# A nanobody against an AIG2-like protein

The starting design is a nanobody modelled against the strands and adjoining loops of an AIG2-like family protein from Varibaculum.

Target: MSTRYLPLFVYGTLKLGSRGFGSSLKAAVTEFAPAYLREASLYIGASYPMAIRSIGGTGIVGQILLVEQRLFEETLEELDEYEGYLGEGEPNNMYTRQIVRVEVFPDEDSTWEGPTQDVRAYAYMASADSFRENRGELVLSPSGDWENHEEEWEELSPSLEDTEDPNVDERFADDEDELDR

Starting nanobody: QVQLVESGGGLVQAGGSLRLSCAASRRDFLILSMAWFRQAPGKEREFVAKIMFADSSTTYGDSVKGRFTISRDKGKNTVYLQMDSLKPEDTAVYYCAASYITESGGRFEYGLYWGQGTQVTVSS

A model of the two together, with the target as the first chain:
């Protein structure tokens, strides 16, 4: 099926300048801006993040990326491969490509009081099965910001045996349209 | 709706300098970047410079790199083009452009809005 043209919300290794942001994505991106995903929680492992939808979660700090329209479908195919997304409803998805609603800011200036824009974007969110499988290796990020992952991992990982998050709501992992409208 | 107003064009001798300005007339659109393009008579429109609002990073066309500088007023939708060491080949109409996003009625839009242009003429 044809894929709707939308920005990409990235929050981890696909962020501009991160290890997953390869040369083809770099060539395809025409714009980027800071963005924020509400009602979500960021979990971090030693070297990777997992994002889930979470009622009352802290939210996730990230970016939108705008891909040149001619390259969009090809770019998504490459990202699906990178994220281990095999297709809608596939049982072995590592991450699922979902449509989420994010708030976009013009820059990272904390004093910005002008307009922002809520938009729908594709995001790679952890599948329910992958999250459960990896839960024992993850800690909840208090900041919701992957930029802090090394510090947060060092501080929090010694207590992994006792970590639980009662706010996890796996229903959001598969809900595309109702939450983001 | 965004309206872009350019200013600062004019006539200058080779080796001289000019500074162009472009301001968006409204702040109800989220602008992600602003750029300058130019078009000389009989030629295709040419990319000159772009500044990303997110991190103030800049990109330049090869023919102007090292001579032109794009900048912005942080917190405002205003961009400047400082043009130094001008050559007769820089003679063109200079256009400001702004990249924007919006979502209205459930429809995402990503577009580019253009100004009317300002003439720059560099004499020998």
């Amino acid at each position: 099926m044809s894929t709707r043209y939308l920005p990409l919300f990235v929050y981890g290794t696909l962020k501009l300048g991160s290890r997953g942001f390869g040369s083809s994505l770099k060539a395809a991106v025409t714009e980027f801006a800071p963005a924020y995903l509400r009602e979500a929680s960021l979990y971090i492992g030693a070297s990777y993040p997992m994002a889930i939808r979470s009622i009352g979660g802290t939210g996730i700090v990230g970016q939108i990326l705008l891909v040149e329209q001619r390259l969009f479908e090809e770019t998504l195919e490459e990202l699906d491969e990178y994220e281990g997304y095999l297709g809608e409803g596939e049982p072995n998805n590592m991450y699922t490509r979902q449509i989420v609603r994010v708030e976009v800011f013009p820059d990272e200036d904390s004093t910005w009081e002008g307009p922002t824009q809520d938009v729908r974007a594709y995001a790679y969110m952890a599948s329910a099965d992958s999250f459960r499988e990896n839960r024992g290796e993850l800690v909840l990020s208090p900041s919701g910001d992957w930029e802090n992952h090394e510090e947060e991992w060092e501080e929090l990982s010694p207590s992994l045996e006792d970590t639980e998050d009662p706010n996890v709501d796996e229903r959001f992992a598969d809900d595309e349209d109702e939450l983001d409208r | 709706q965004v309206q872009l107003v350019e200013s600062g064009g004019g006539l200058v001798q080779a080796g001289g300098s000019l500074r162009l300005s472009c301001a968006a007339s409204r702040r109800d659109f989220l602008i992600l970047s602003m750029a300058w393009f130019r078009q000389a008579p009989g030629k295709e429109r040419e990319f000159v410079a772009k500044i990303m609002f997110a991190d103030s990073s800049t990109t330049y066309g090869d023919s102007v790199k090292g001579r032109f500088t794009i900048s912005r007023d942080k917190g405002k939708n205003t961009v400047y083009l400082q043009m130094d060491s001008l050559k007769p080949e820089d003679t063109a109409v200079y256009y400001c452009a702004a990249s924007y996003i919006t979502e209205s009625g459930g429809r995402f839009e990503y577009g580019l809005y253009w100004g009317q242009g300002t003439q720059v003429t560099v004499s020998s």

Numbering runs sequentially along each chain and follows no antibody scheme. All structures and binding changes described here come from computer prediction, not from experiment.

The binder's Ser33, Lys50, Ser99 and Tyr110 converge on target Glu31 through hydrogen bonds and a salt bridge. CDR2 lies over target Phe32, while Leu30 of CDR1 rests against target Val104, Phe105, Pro106 and Gln117. CDR3 extends to a hydrophobic patch around target Leu66, and the binder's framework Arg72 pairs with target Asp107.

## CDR2 and CDR3 on either side of Glu31

The first variant is D55L/E103P. Binder Asp55 touches target Phe32, while binder Glu103 pairs with target Arg101, lies against Val119 and hydrogen-bonds to the Arg120 backbone. Predicted affinity decreases sharply, and no reliable pose emerges. Proline removes the carboxylate and constrains the loop, a plausible cause, though the edits are not tested separately. The starting design remains the parent, the best so far, from which the next variant is made.

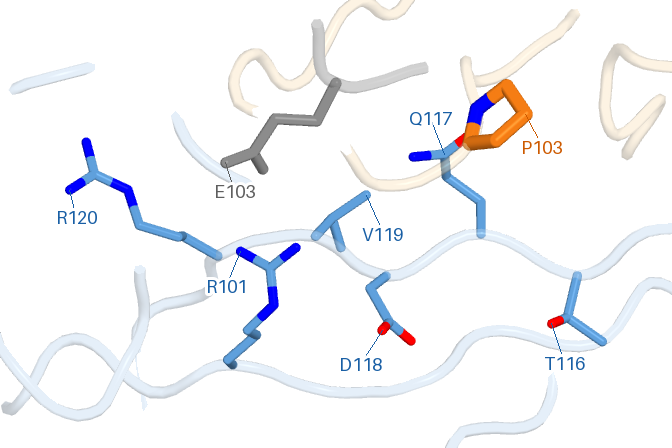
E103P is overlaid on the parent's pose, with the old side chain gray, the new one orange and target residues, including Arg101, Val119 and Arg120, blue. Here and below, any dashes link polar atoms that lie close in one sampled model; the discussion ignores those that don't recur across predictions.

D55Y replaces the same aspartate, whose only partner is target Phe32. Predicted affinity increases, and this variant becomes the parent. The tyrosine lies against target Leu16, Phe32, Pro34, Gln63 and Glu108, hydrogen-bonding to Gln63 and, through its backbone, to Glu108. Binder Ala54 now meets target Pro34 and Asp107, and binder Ser57 meets target Phe32. The long ring with its polar tip probably covers a mixed surface that aspartate cannot reach.

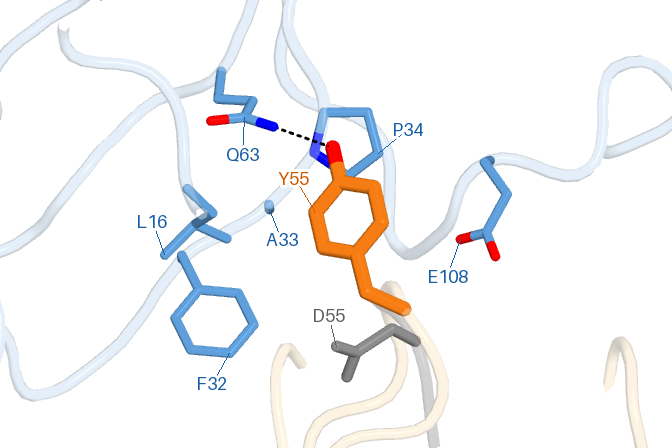
D55Y is shown with target Leu16, Phe32, Pro34, Gln63 and Glu108.

F108M/Y110L removes two CDR3 rings. Phe108 touches target Tyr5, Pro7, Leu66 and Val119; binder Tyr110 touches target Leu66 and hydrogen-bonds to Glu31. The pair is expected to hurt binding and is dropped. Methionine misses Val119, and leucine keeps the packing but loses the hydrogen bond. Either loss could contribute.

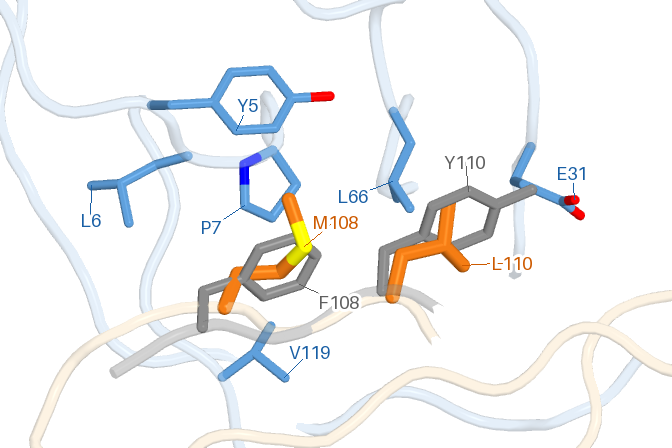
F108M/Y110L is shown with target Tyr5, Pro7, Glu31, Leu66 and Val119.

G106Q adds a side chain to a CDR3 glycine whose backbone hydrogen-bonds to target Arg4. A large decrease in predicted affinity follows. The glutamine finds no lasting partner, and binder Ala54 and Tyr55 lose touch with target Pro34. Glycine may permit a turn that other residues adopt poorly.

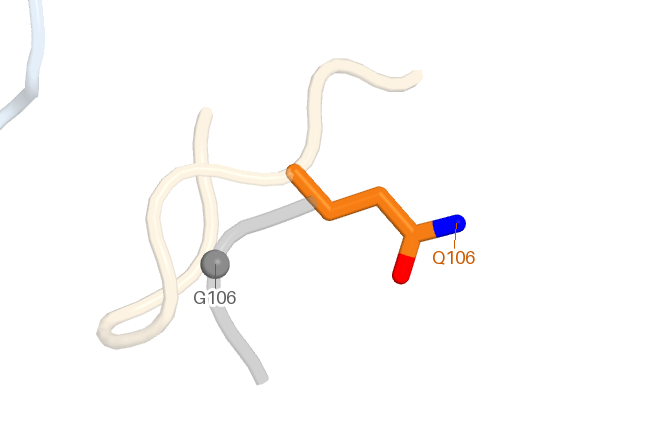
G106Q is shown with the parent overlaid on the variant's pose and no target residue near enough to draw.

F29Y/K50R/F108G spans all three loops. Phe29 grazes target Pro115, binder Lys50 bonds to target Glu31 and the Thr30 backbone, and binder Phe108 covers the hydrophobic patch. Predicted affinity decreases greatly, and the binder cannot be placed with confidence. Stripping the ring from the patch is a likely cost, although the other edits may add to it.

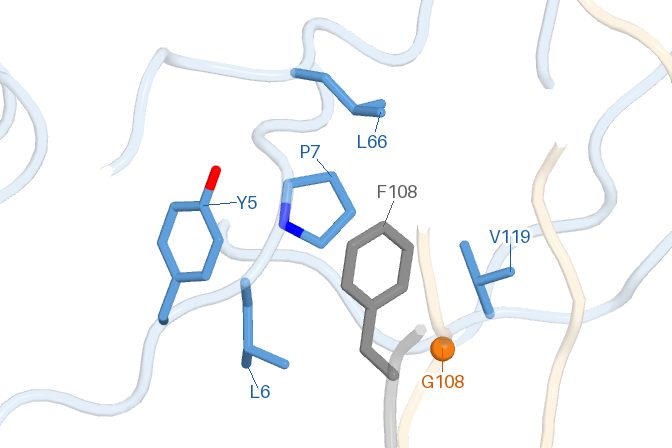
F108G is shown with target Tyr5, Leu6, Pro7, Leu66 and Val119.

Y55V shortens the tyrosine that spans target Leu16, Phe32, Pro34, Gln63 and Glu108. This edit is expected to hurt, so tyrosine stays. Valine reaches only Phe32, as aspartate did. Hydrophobic character alone therefore seems insufficient here: reach and hydrogen bonding probably matter too.

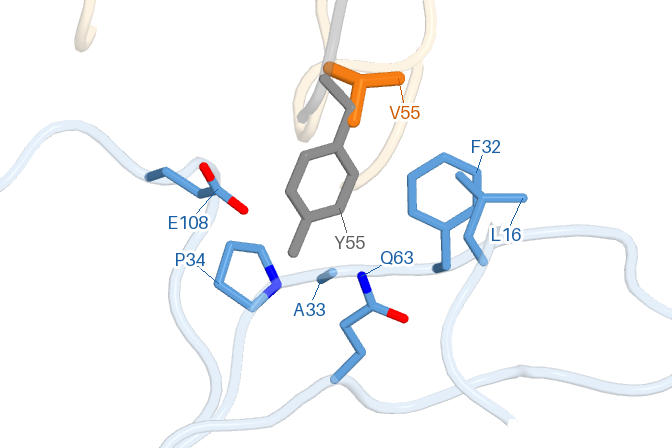
Y55V is shown with target Leu16, Phe32, Pro34, Gln63 and Glu108.

## Around target Pro106

In F53P/G106D/F108W, the outgoing residues touch target Pro106, Arg4 and the hydrophobic patch, respectively. Predicted affinity decreases steeply. With no dependable pose, contacts cannot explain the result. Proline might distort CDR2, aspartate might strain the CDR3 turn, or tryptophan might be too bulky.

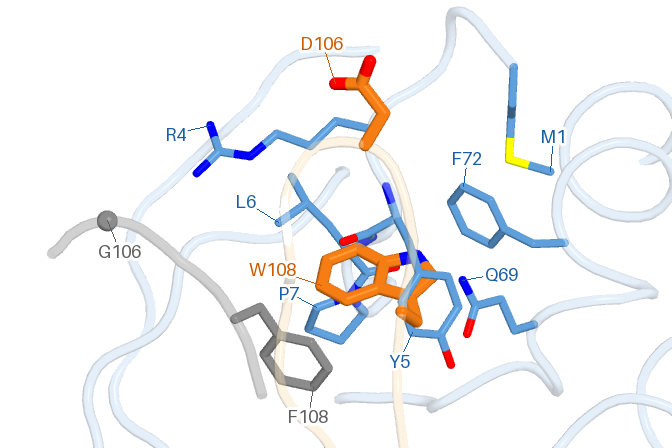
F108W and G106D are overlaid on the parent's pose near target Arg4, Tyr5, Leu6 and Pro7.

S33Q/F53M/S57T alters a serine hydrogen-bonded to target Glu31, the ring against target Pro106 and a serine beside target Phe32. The combination is expected to hurt badly, and its placement is uncertain. Glutamine may be too long for the crowded surroundings of Glu31, but its effect is not isolated.

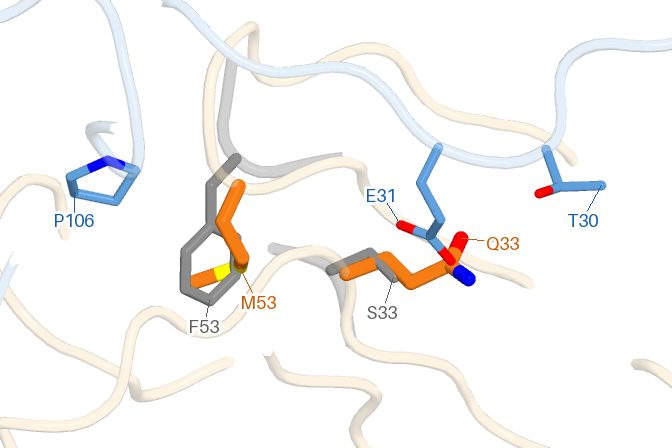
F53M and S33Q are overlaid on the parent's pose near target Thr30, Glu31 and Pro106.

I31L/A54R changes an isoleucine that brushes target Pro106 and an alanine tucked against target Pro34 and Asp107. Predicted affinity decreases markedly, leaving the D55Y parent in place. No trustworthy pose results. Although acidic target residues lie nearby, arginine may simply not fit where a methyl group sat.

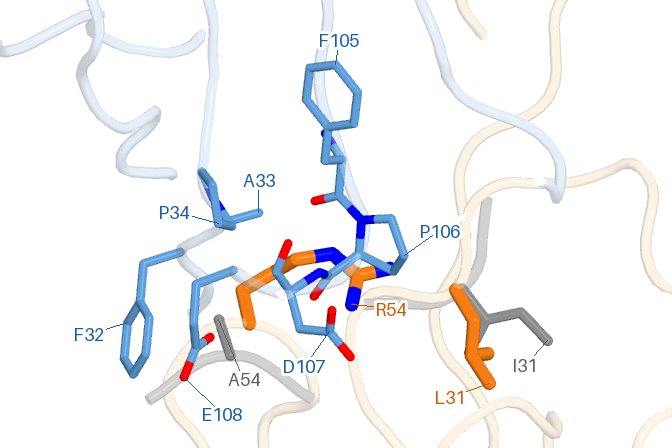
A54R and I31L are overlaid on the parent's pose near target Pro34, Pro106, Asp107 and Glu108.

## The Glu31 strand and the interface rim

M52F/Y110L edits a methionine lying on target Glu31 and Phe32, and the tyrosine that touches target Leu66 and hydrogen-bonds to Glu31. Predicted affinity increases, and both edits pass into the parent. Binder Phe52 contacts only target Phe32, while binder Leu110 packs against target Glu31 and Leu66. Packing between the aromatic rings may supply the gain, though neither edit is tested alone. The tyrosine's hydrogen bond appears dispensable in this setting.

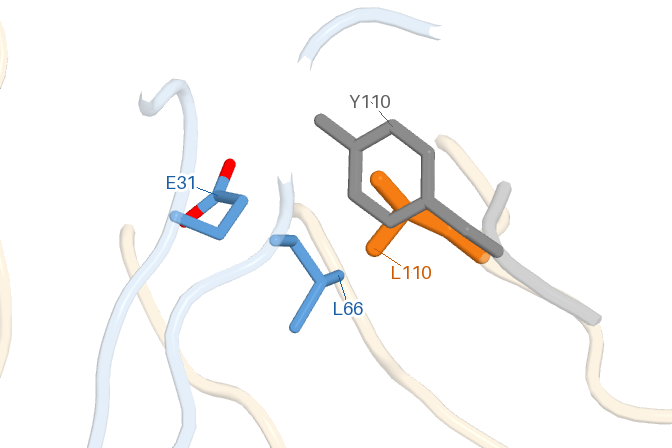
Y110L is shown with target Glu31 and Leu66.

R107E reverses the charge of a CDR3 residue with no persistent target contact. Predicted affinity is essentially unchanged, and the parent is retained. The glutamate forms a salt bridge with target Arg4, but such a pair at the rim may barely repay the cost of shedding water.

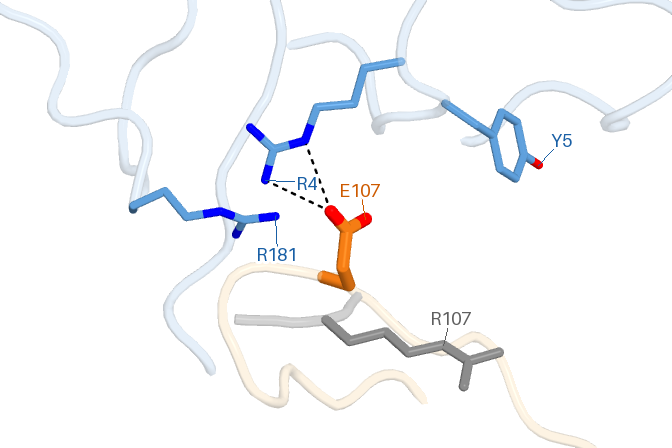
R107E is shown with target Arg4, Tyr5 and Arg181.

L30I/E109Y changes the leucine against target Val104, Phe105, Pro106 and Gln117, along with a glutamate that has no steady partner. Expected binding stays about level, and neither edit is kept. The isoleucine rests on target Pro115, Thr116 and Gln117, while the tyrosine remains unengaged. One packing surface seems to be traded for a comparable one.

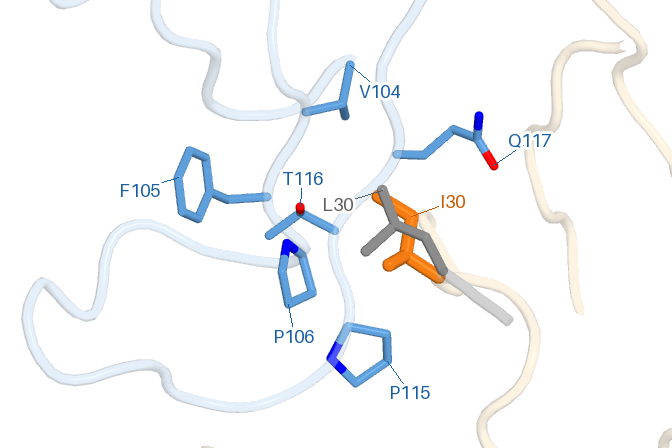
L30I is shown with target Val104, Pro106, Pro115, Thr116 and Gln117.

E103D/R107E/L112Y lies wholly in CDR3. In the parent, Glu103 touches target Val119 and pairs with Arg120; binder Arg107 and Leu112 make no stable contact. The edits are expected to help, and the variant becomes the parent. Asp103 keeps the glutamate's contacts and hydrogen-bonds to the target Arg120 backbone, and the backbone of binder Gly106 also bonds to that arginine. Binder Tyr112 donates a hydrogen bond to target Glu31, whereas binder Glu107 only skims target Arg120. The shorter acid and the new hydroxyl are plausible contributors, since R107E alone made little difference.

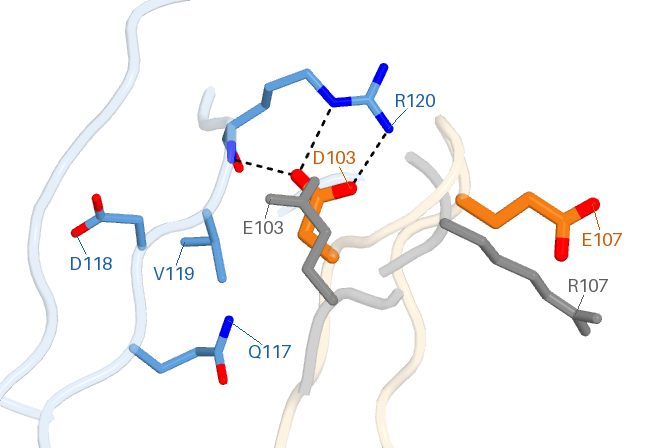
E103D and R107E are shown with target Gln117, Asp118, Val119 and Arg120.

## The nonpolar surfaces beneath the loops

F52T/Y55V/D103P replaces both rings on target Phe32 and the aspartate that holds target Arg120. Predicted affinity decreases drastically, with no credible pose. Y55V was already unfavorable alone, and losing another ring and the salt bridge probably compounds the damage.

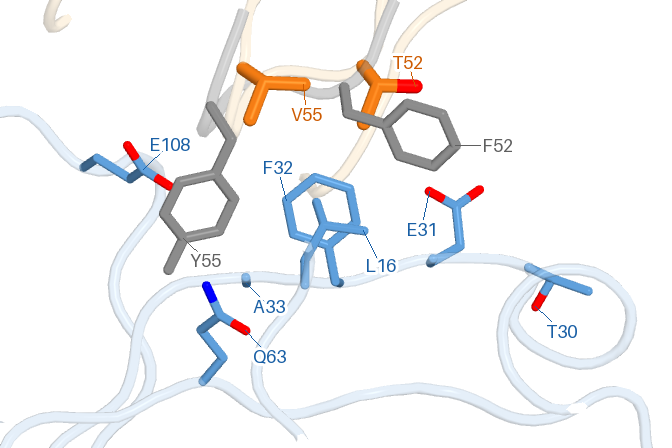
Y55V and F52T are shown with target Leu16, Glu31, Phe32, Gln63 and Glu108.

L32R/Y112L changes a leucine in light contact with target Glu31, Ala33, Leu66 and Val104, and the tyrosine bonded to Glu31. The pair is expected to hurt severely. The arginine touches target Val104 and hydrogen-bonds to Gln117 and the Phe105 backbone, but binder Leu30 loses target Val104, Phe105 and Pro106. Binder Leu112 has no steady partner. The new bonds apparently fail to compensate for displaced CDR1 packing and the missing hydroxyl.

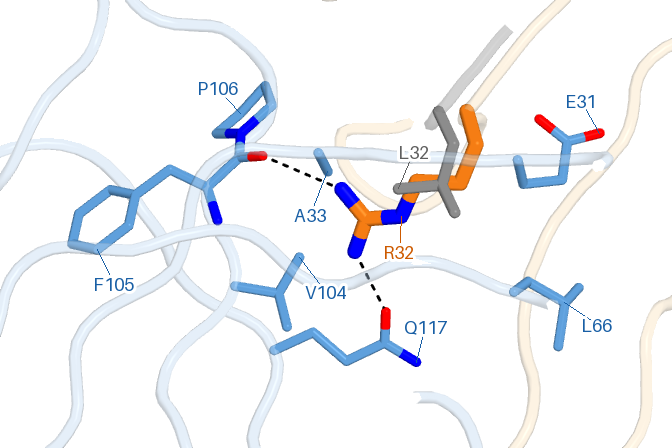
L32R is shown with target Glu31, Val104, Phe105 and Gln117.

L30I/L32I/S33F reshapes CDR1, where Leu30 sits on target Val104 to Pro106, binder Leu32 makes glancing contacts and binder Ser33 hydrogen-bonds to target Glu31. There is a large decrease in predicted affinity, and the pose is unresolved. L30I was tolerated in another combination, so suspicion falls more on the bulky phenylalanine, which cannot replace serine's bond. L32I may also contribute.

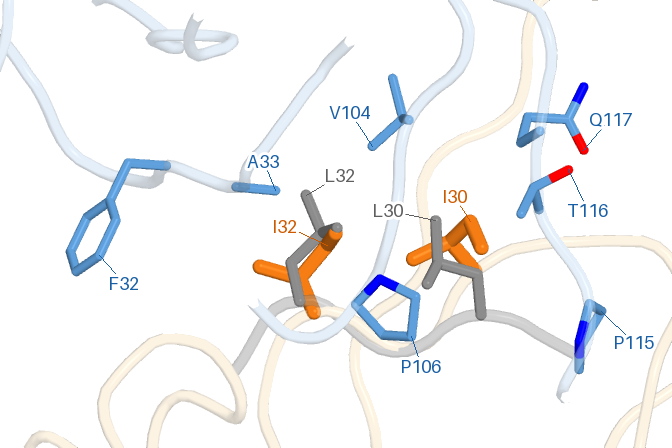
L30I and L32I are shown with target Ala33, Val104, Pro106 and Gln117.

F108M alone replaces the ring that now touches target Tyr5, Leu6, Pro7, Leu66 and Val119. Predicted affinity decreases, and the parent stands. Methionine retains only Pro7, and binder Ile101 loses target Val104 and Gln117. A broad, rigid ring probably both covers the patch and steadies CDR3.

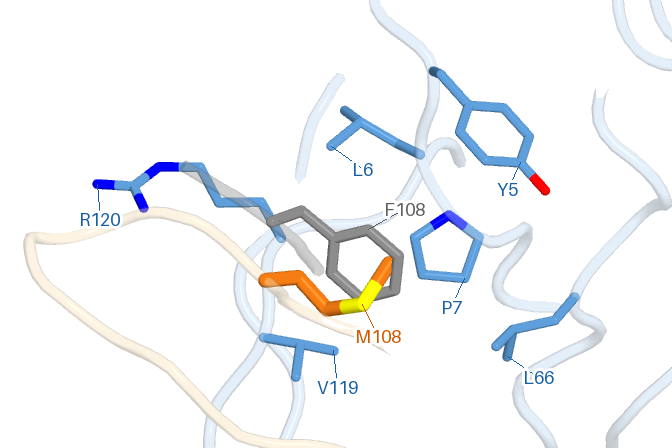
F108M is shown with target Tyr5, Leu6, Pro7, Leu66 and Val119.

## The interface as a whole

The best design carries M52F/D55Y/E103D/R107E/Y110L/L112Y. Its interface is modelled with confidence, and its predicted affinity is far above that of the starting design.

Final nanobody: QVQLVESGGGLVQAGGSLRLSCAASRRDFLILSMAWFRQAPGKEREFVAKIFFAYSSTTYGDSVKGRFTISRDKGKNTVYLQMDSLKPEDTAVYYCAASYITDSGGEFELGYYWGQGTQVTVSS

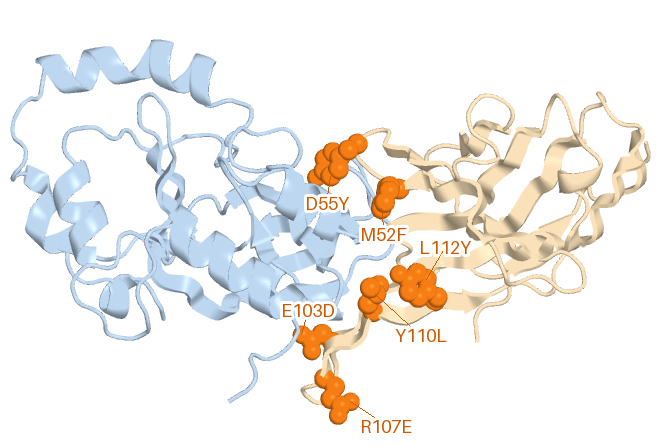
The final complex shows the target in pale blue and the binder in pale orange, with side chains that differ from the start as orange spheres.

The predictions favor a polar center flanked by aromatic packing. Target Glu31 is served by the binder's positive Lys50 and the hydroxyls of Ser33, Ser99 and Tyr112. The surface around target Phe32 favors tyrosine at binder position 55 and accommodates phenylalanine at 52. The patch around target Pro7 and Leu66 favors phenylalanine at binder position 108, with leucine sufficient at 110. Aliphatic side chains at binder positions 30 and 101 cover target Val104, a short acid at binder position 103 engages target Arg120, and binder Arg72 pairs with target Asp107.

The predictions argue most directly against replacing the binder's Tyr55 or Phe108 with smaller, nonaromatic residues, or giving Gly106 a side chain. Less certainly, because the edits came in groups, they disfavor proline at binder positions 53 and 103, bulk at 33 and 54, and arginine at 32. A new salt bridge or hydrogen bond does not by itself raise predicted affinity, particularly when existing packing is lost.